A proline sits at the entrance to the last strand of our target, a universal stress protein from Sulfolobaceae. Beyond it, a run of leucines and valines leads to the lysine that ends the chain.

Here is the target: MRVIIGYDGSEQARRALNFAKNLLIPINPQEIEPLRQPDEIYIVTVINERKQTPDQVVINKEKAKQIQLDALGELRGYSVKAEIVEGKNVSDSILNVCYQIGCDLIIVGSRGLTGVKGAVLGSVSSELLAKTKVPLLVVK

And here is the starting design, an 80-residue minibinder: DVRQVKIDGKQVITLPDFDLVLPNAQSPDAFRAISQEELDRQLRVARRVLGRPDLVLEVFEEPAPGGAVDVTLVVRPRPQ

A model of the two together, with the target as the first chain:
Amino acid sequence: MRVIIGYDGSEQARRALNFAKNLLIPINPQEIEPLRQPDEIYIVTVINERKQTPDQVVINKEKAKQIQLDALGELRGYSVKAEIVEGKNVSDSILNVCYQIGCDLIIVGSRGLTGVKGAVLGSVSSELLAKTKVPLLVVK
Amino acid sequence: DVRQVKIDGKQVITLPDFDLVLPNAQSPDAFRAISQEELDRQLRVARRVLGRPDLVLEVFEEPAPGGAVDVTLVVRPRPQ
């Protein structure tokens, strides 16, 4: 499968990433059946342009690189690609990456850095739920 | 423990640790537009995520205004 994990470095996003290991096939699975191919994982971090000055864009790109390095460290042994994208809407950016790569599944946490405290779903997960045309896994 | 709800024409399967959202067709026209490959993908993903290789895709038809028919696609266990 081609799988997108939306990752913003939050605790909820980290929980979602670690949960995904329960269903993802690593590069070198120790299986009797050699026909199982590793899953392709795209870790998508979106830099939201709506509330940033040009100087903040540079700082936020460096933060996104550190977020991606953290995710890559958690997914050692998996086929992982880093995707740092800039966009005005986080959910649309994730969907656009999914559409471009032909993804099979989107995985996100129920809340993230942009979510409202105390809400069951954050703005990103609720927008994805409303808009997605591919399966979506929301990890609680 | 598994609960099945529909939200905005999508099947949402709720478990304690996660929700799985399956985008399904809501109308005969949307159903005709869905490729078999898309249906097979959704079923394959659901089987993997839920650990249930016995899941099947079922089609439900309901009467709609103007003599039309509403079509709903649902992933569920098949009793066989």

Every structure we look at is computed, and every gain, loss or lack of change is likewise an estimate, with no measurement behind it.

The binder lays its third strand alongside target residues Leu136 to Val138, pairing backbone with backbone. Its first helix reaches across the target's Pro135 and Asp104. Each variant makes its swaps in the binder, starting from the running best.

We begin with Asp29 to Asn and Gln42 to His, a predicted gain. Position 29 has no lasting contact in either form, while the helix's His42 rests on target Pro135, as glutamine did. Elsewhere, binder Leu20 settles against target Leu137. A flat ring may suit the proline, but neither swap is tested alone. This becomes the running best.

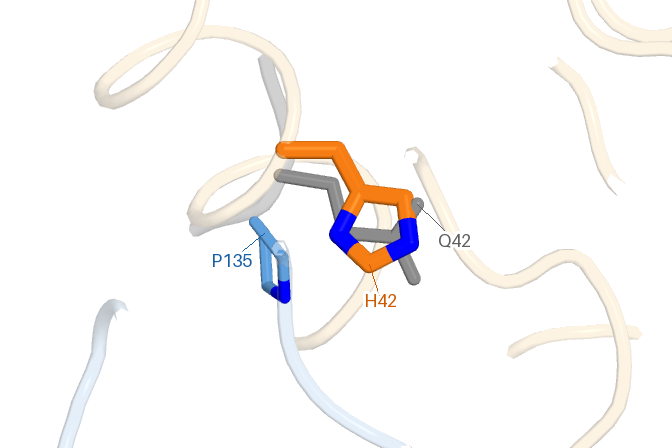
Gln42 to His beside target Pro135, with the old side chain gray, the new one orange and target residues blue, as in all the close-ups. In every panel, a dashed line is a polar contact in that particular model; the text follows the consensus of the predictions, so the two can differ.

Leu15 to Ile with Pro16 to Leu brings a large predicted loss. Position 15, on the second strand, gives up its backbone hydrogen bond to target Lys140, and binder Ile7 leaves target Leu129. Branching near the backbone, or removing a rigid proline, may reshape the adjoining loop. We keep neither.

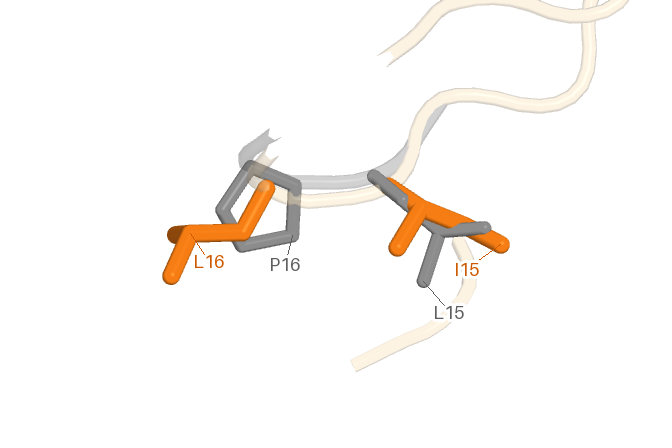
Leu15 to Ile and Pro16 to Leu, with no target residue close enough to draw.

With Asp19 to Tyr and His42 to Met, predicted affinity decreases. On the pairing strand, tyrosine trades a salt bridge to target Lys140 for packing against the target's Val120, Leu121, Val138 and Lys140. Methionine, meanwhile, only grazes target Pro135. The added packing is not enough to carry the pair, and we drop it.

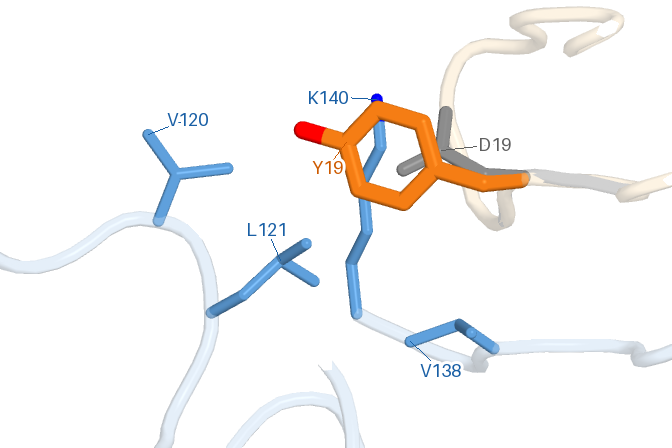
Asp19 to Tyr among target Val120, Leu121, Val138 and Lys140.

Asp19 to Arg together with Arg48 to Tyr is predicted to be very harmful. No reliable bound arrangement emerges. Arg48 had reached from the helix to lie on the target's Met1, Leu23 and Ile25, bond to the Leu23 backbone and form a salt bridge with Asp39. Tyrosine cannot supply that charge, a plausible cost, though Arg19 may contribute. Both are discarded.

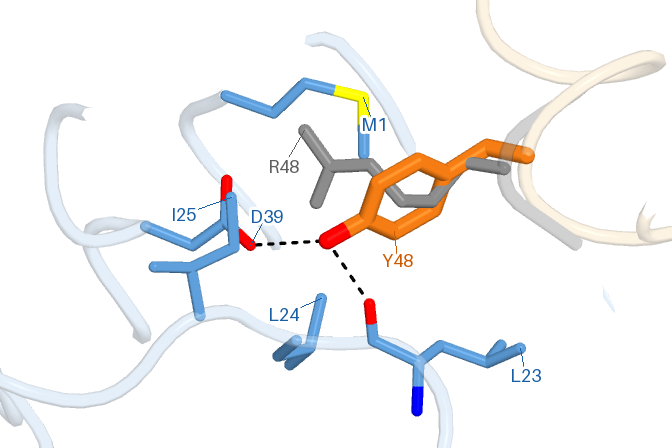
Arg48 to Tyr, with target Met1, Leu23, Leu24, Ile25 and Asp39.

Next come Pro16 to Ile and Leu22 to Ala, for a large predicted loss. Here too the binder cannot be placed with confidence. Leu22 had covered target Pro135, which alanine is probably too short to do, while Pro16 scarcely met the target and may matter for loop shape. The running best stands.

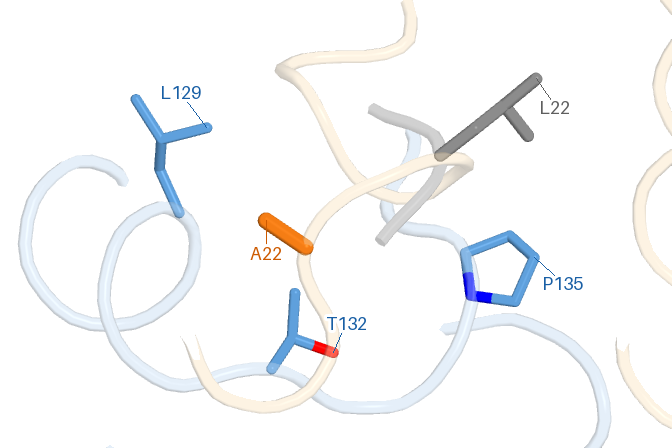
Leu22 to Ala, laid onto the earlier design's pose, near target Leu129, Thr132 and Pro135.

For Ile7 to Leu with Leu20 to Ala, predicted affinity decreases sharply. On the first strand, position 7 loses its hold on target Leu129. On the third, alanine merely brushes target Leu137, where leucine had packed. Both swaps thin out hydrophobic contact, a likely explanation, and we set them aside.

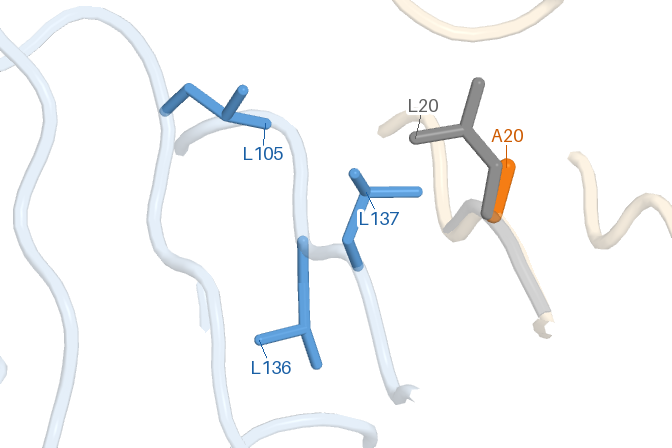
Leu20 to Ala, facing target Leu105, Leu136 and Leu137.

Asp17 to Glu and Ala46 to Val are predicted to be helpful. Loop residue 17 keeps its backbone hydrogen bond with target Lys140, and helix residue 46 makes no steady contact before or after. The contacts leave this gain unexplained. Both swaps join the running best.

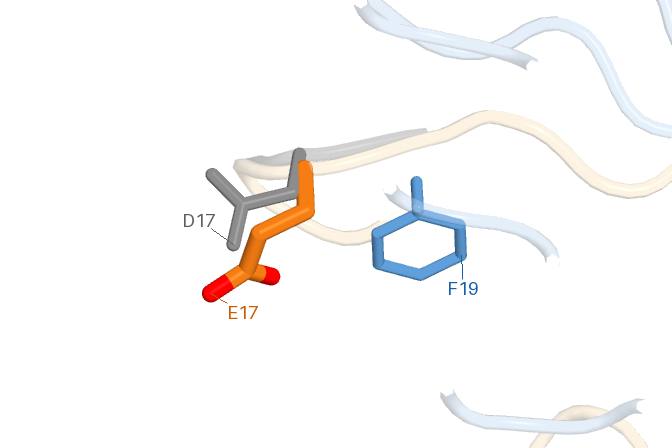
Asp17 to Glu near target Phe19.

Now take Leu15 to Ala and Leu22 to Phe: a predicted loss. Alanine preserves the backbone bond to target Lys140, and phenylalanine still covers target Pro135. However, binder Val21 stops packing on target Leu136, and binder Lys10 loses its bonds to the backbone of target Leu129 and Ala130. The fit may have shifted, and we retain both leucines.

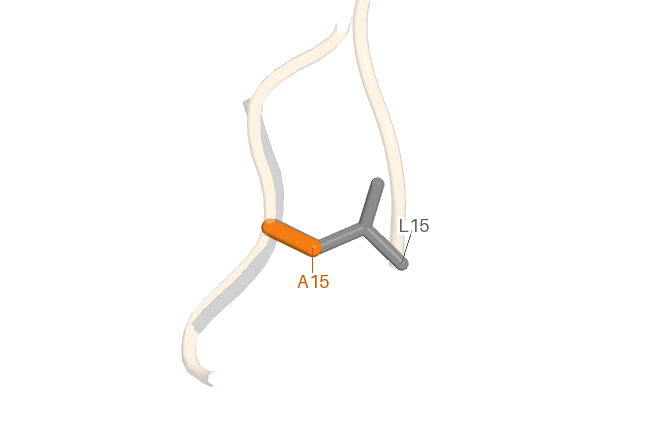
Leu15 to Ala, with no target residue within drawing range.

A single swap, Pro77 to Arg, gives a predicted gain. Neither residue, on the binder's sixth strand, stays in touch with the target. Elsewhere, binder Lys10 gains packing on target Thr132, and binder Arg41 trades its contacts for a salt bridge to target Asp104 and a bond to the Cys103 backbone. The effect appears indirect, perhaps through the binder's fold. This is our new running best.

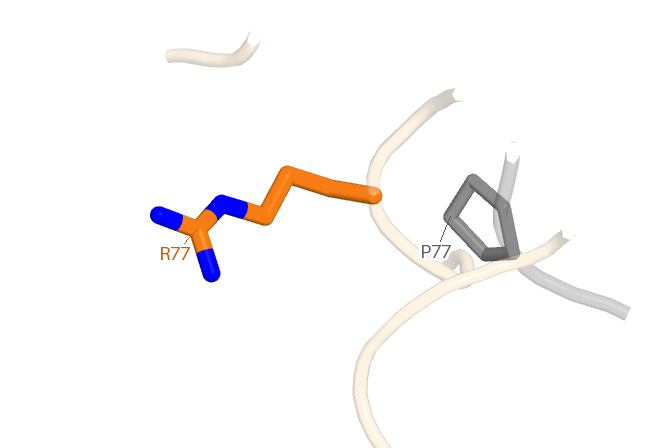
Pro77 to Arg, with the old binder laid onto the new pose and no target residue near enough to show.

Arg41 to Leu is predicted to be harmless, with no gain either. Leucine gives up those polar links to target Cys103 and Asp104 and hardly reaches the aspartate. So an attractive-looking salt bridge can be dispensable, perhaps because water competes for the same groups. We stay with arginine.

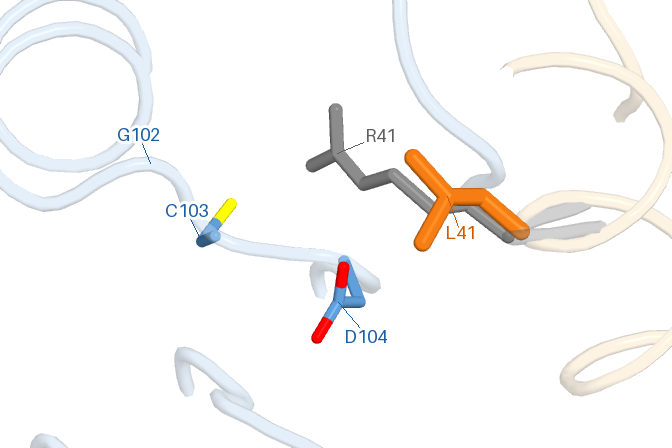
Arg41 to Leu beside target Gly102, Cys103 and Asp104.

Phe18 to Tyr with Val45 to Ser produces a large predicted loss. Tyrosine keeps the packing on target Phe19 and Leu137. Serine, in the helix, bonds to the backbone of target Asp104 and still meets Pro135, but lets go of Leu105. Each swap brings a hydroxyl to a greasy surface, which may be costly to bury. Neither is kept.

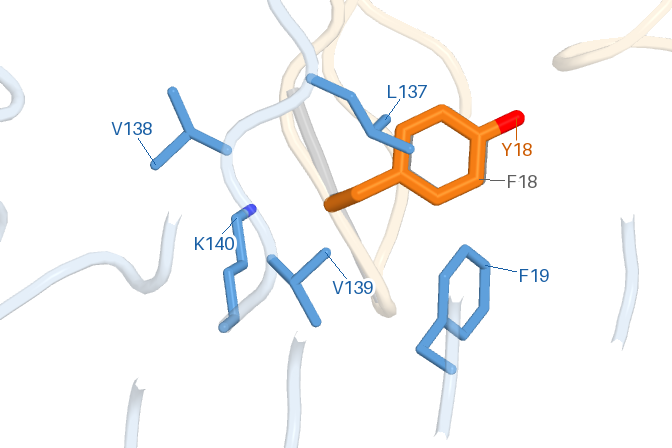
Phe18 to Tyr, with target Phe19 and Leu137 through Lys140.

When we change Val21 to Ile and Leu22 to Glu, predicted affinity decreases steeply. Isoleucine maintains valine's packing on target Leu129 and Leu136, along with the strand pairing. Glutamate largely abandons target Pro135, whose ring offers a charge no partner. That makes position 22 the likelier cause, though it is not isolated. We move on without them.

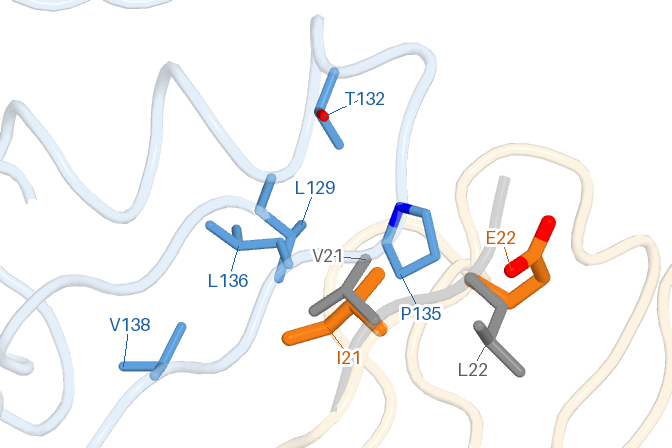
Val21 to Ile and Leu22 to Glu, against target Leu129, Thr132, Pro135, Leu136 and Val138.

Leu20 to Val plus Pro23 to Glu is predicted to be strongly harmful. The shorter valine falls away from target Leu137. Just past the strand, proline had nestled against the target's Lys133, Val134 and Pro135, and glutamate holds none of them. Both losses could matter, and the running best is unchanged.

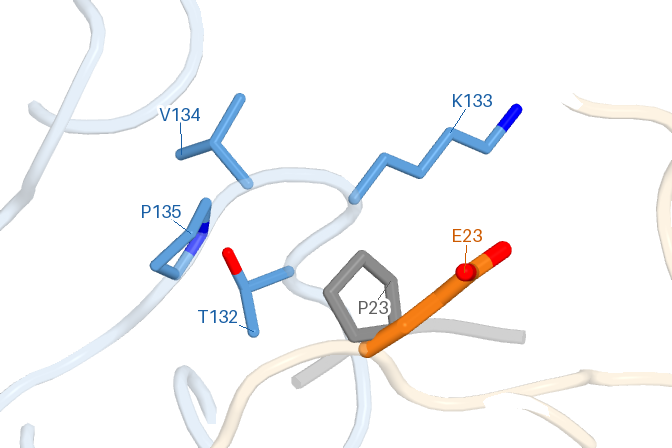
Pro23 to Glu alongside target Thr132 through Pro135.

Returning Glu17 to Asp leaves predicted affinity about the same. The backbone bond to target Lys140 persists, and aspartate adds contact with target Phe19. This hints that Val46 supplied the earlier gain when positions 17 and 46 changed together. Glutamate stays.

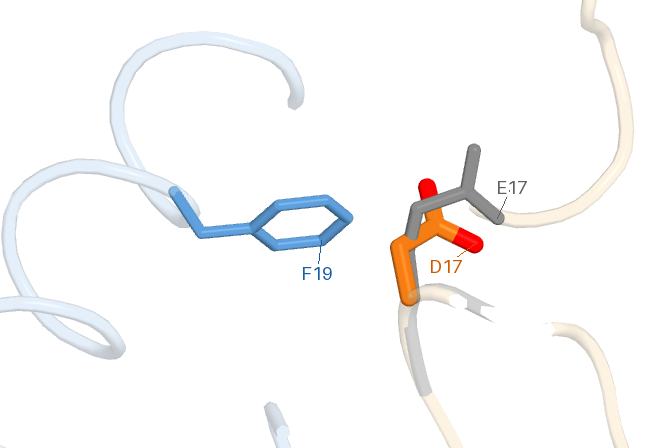
Glu17 to Asp next to target Phe19.

Glu17 to Lys and Asp19 to Lys, a double charge reversal, are predicted to be harmless overall. Lys19 now packs against target Lys140, positive beside positive, in place of the salt bridge. Yet the backbone bonds from these positions to target Lys140 and Val138 survive, suggesting that pairing matters more here than charge. With nothing gained, we keep the acids.

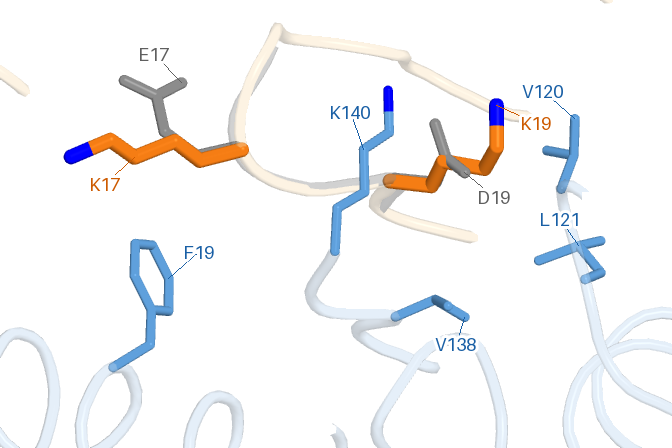
Glu17 to Lys and Asp19 to Lys, with target Phe19, Val120, Leu121, Val138 and Lys140.

Asp8 to Ile with Leu15 to Gln comes out as a large predicted loss. Loop residue 8 had leaned on target Leu129, and isoleucine, although greasier, does not. Glutamine keeps the backbone bond to target Lys140, but binder Lys10 loses part of its grip. Either swap might disturb the binder's local shape, and both are dropped.

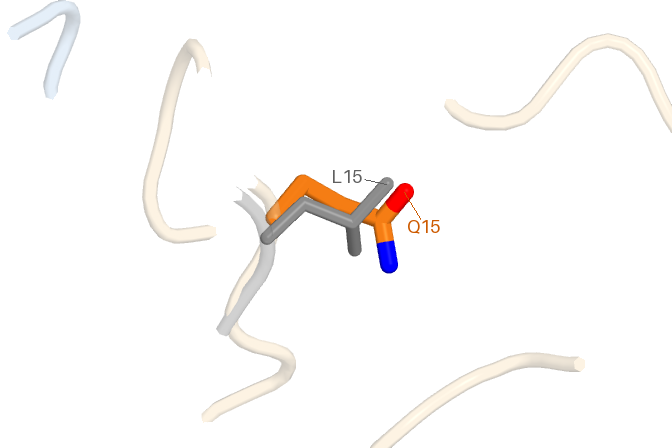
Leu15 to Gln, with no target residue close enough to appear.

Asp8 to Glu makes no clear difference to predicted affinity. The longer acid still lies against target Leu129, so this loop seems to accept either length. The running best keeps aspartate.

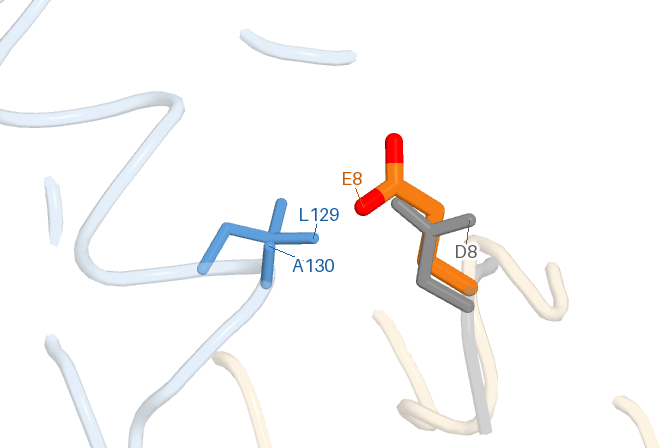
Asp8 to Glu near target Leu129 and Ala130.

With Lys10 to Ala, predicted affinity decreases greatly. From the second strand, lysine had laid its chain along target Leu129 and Thr132 and bonded to the backbone of Leu129 and Ala130. Alanine retains none of this. Those target residues lie at the end of a helix, where exposed carbonyls would welcome a positive amine. Because the swap stands alone, we can assign the loss to this position, and lysine stays.

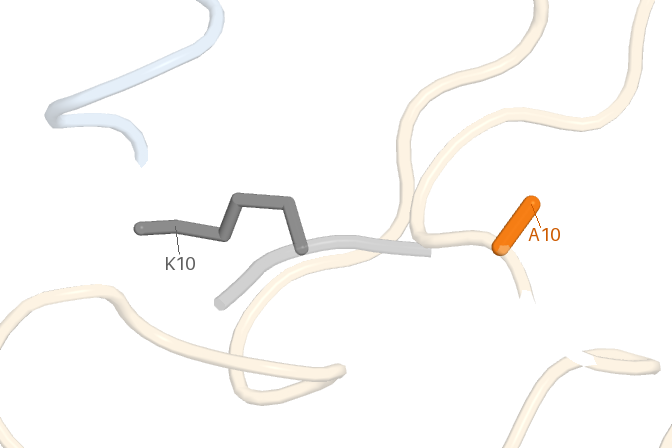
Lys10 to Ala, with the old binder laid onto the new pose and no target residue drawn.

The overall best therefore carries Glu17, Asn29, His42, Val46 and Arg77. Its modelled interface is confident, and it is predicted to bind far better than the starting design.

Its sequence is: DVRQVKIDGKQVITLPEFDLVLPNAQSPNAFRAISQEELDRHLRVVRRVLGRPDLVLEVFEEPAPGGAVDVTLVVRRRPQ

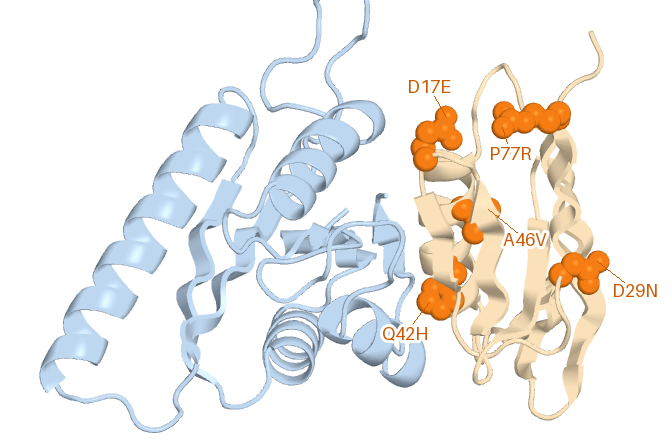
The final complex, target in pale blue and binder in pale orange, with side chains that differ from the start as orange spheres.

So what does this target want? The predictions favor a strand that pairs with its Leu136 and Val138 through binder positions 21 and 19, with further backbone bonds to its Lys140. They favor nonpolar side chains around that strand: binder Phe18 and Leu20 on target Leu137, Ile7 and Val21 on target Leu129, and Leu22, Pro23 and Val45 around target Pro135, with His42 alongside. That evidence comes mostly from paired swaps, so individual contributions remain uncertain.

The clearest single preference is for a long, positive side chain, lysine, at binder position 10, reaching the target's helix end. Arg48 near target Asp39 also looks worth preserving, whereas charge seems negotiable at binder positions 17, 19 and 41. The predictions discourage shrinking the hydrophobic side chains, putting polar groups in their place, or disturbing binder Leu15 and Pro16. And they leave room for gains away from the interface, as Arg77 shows.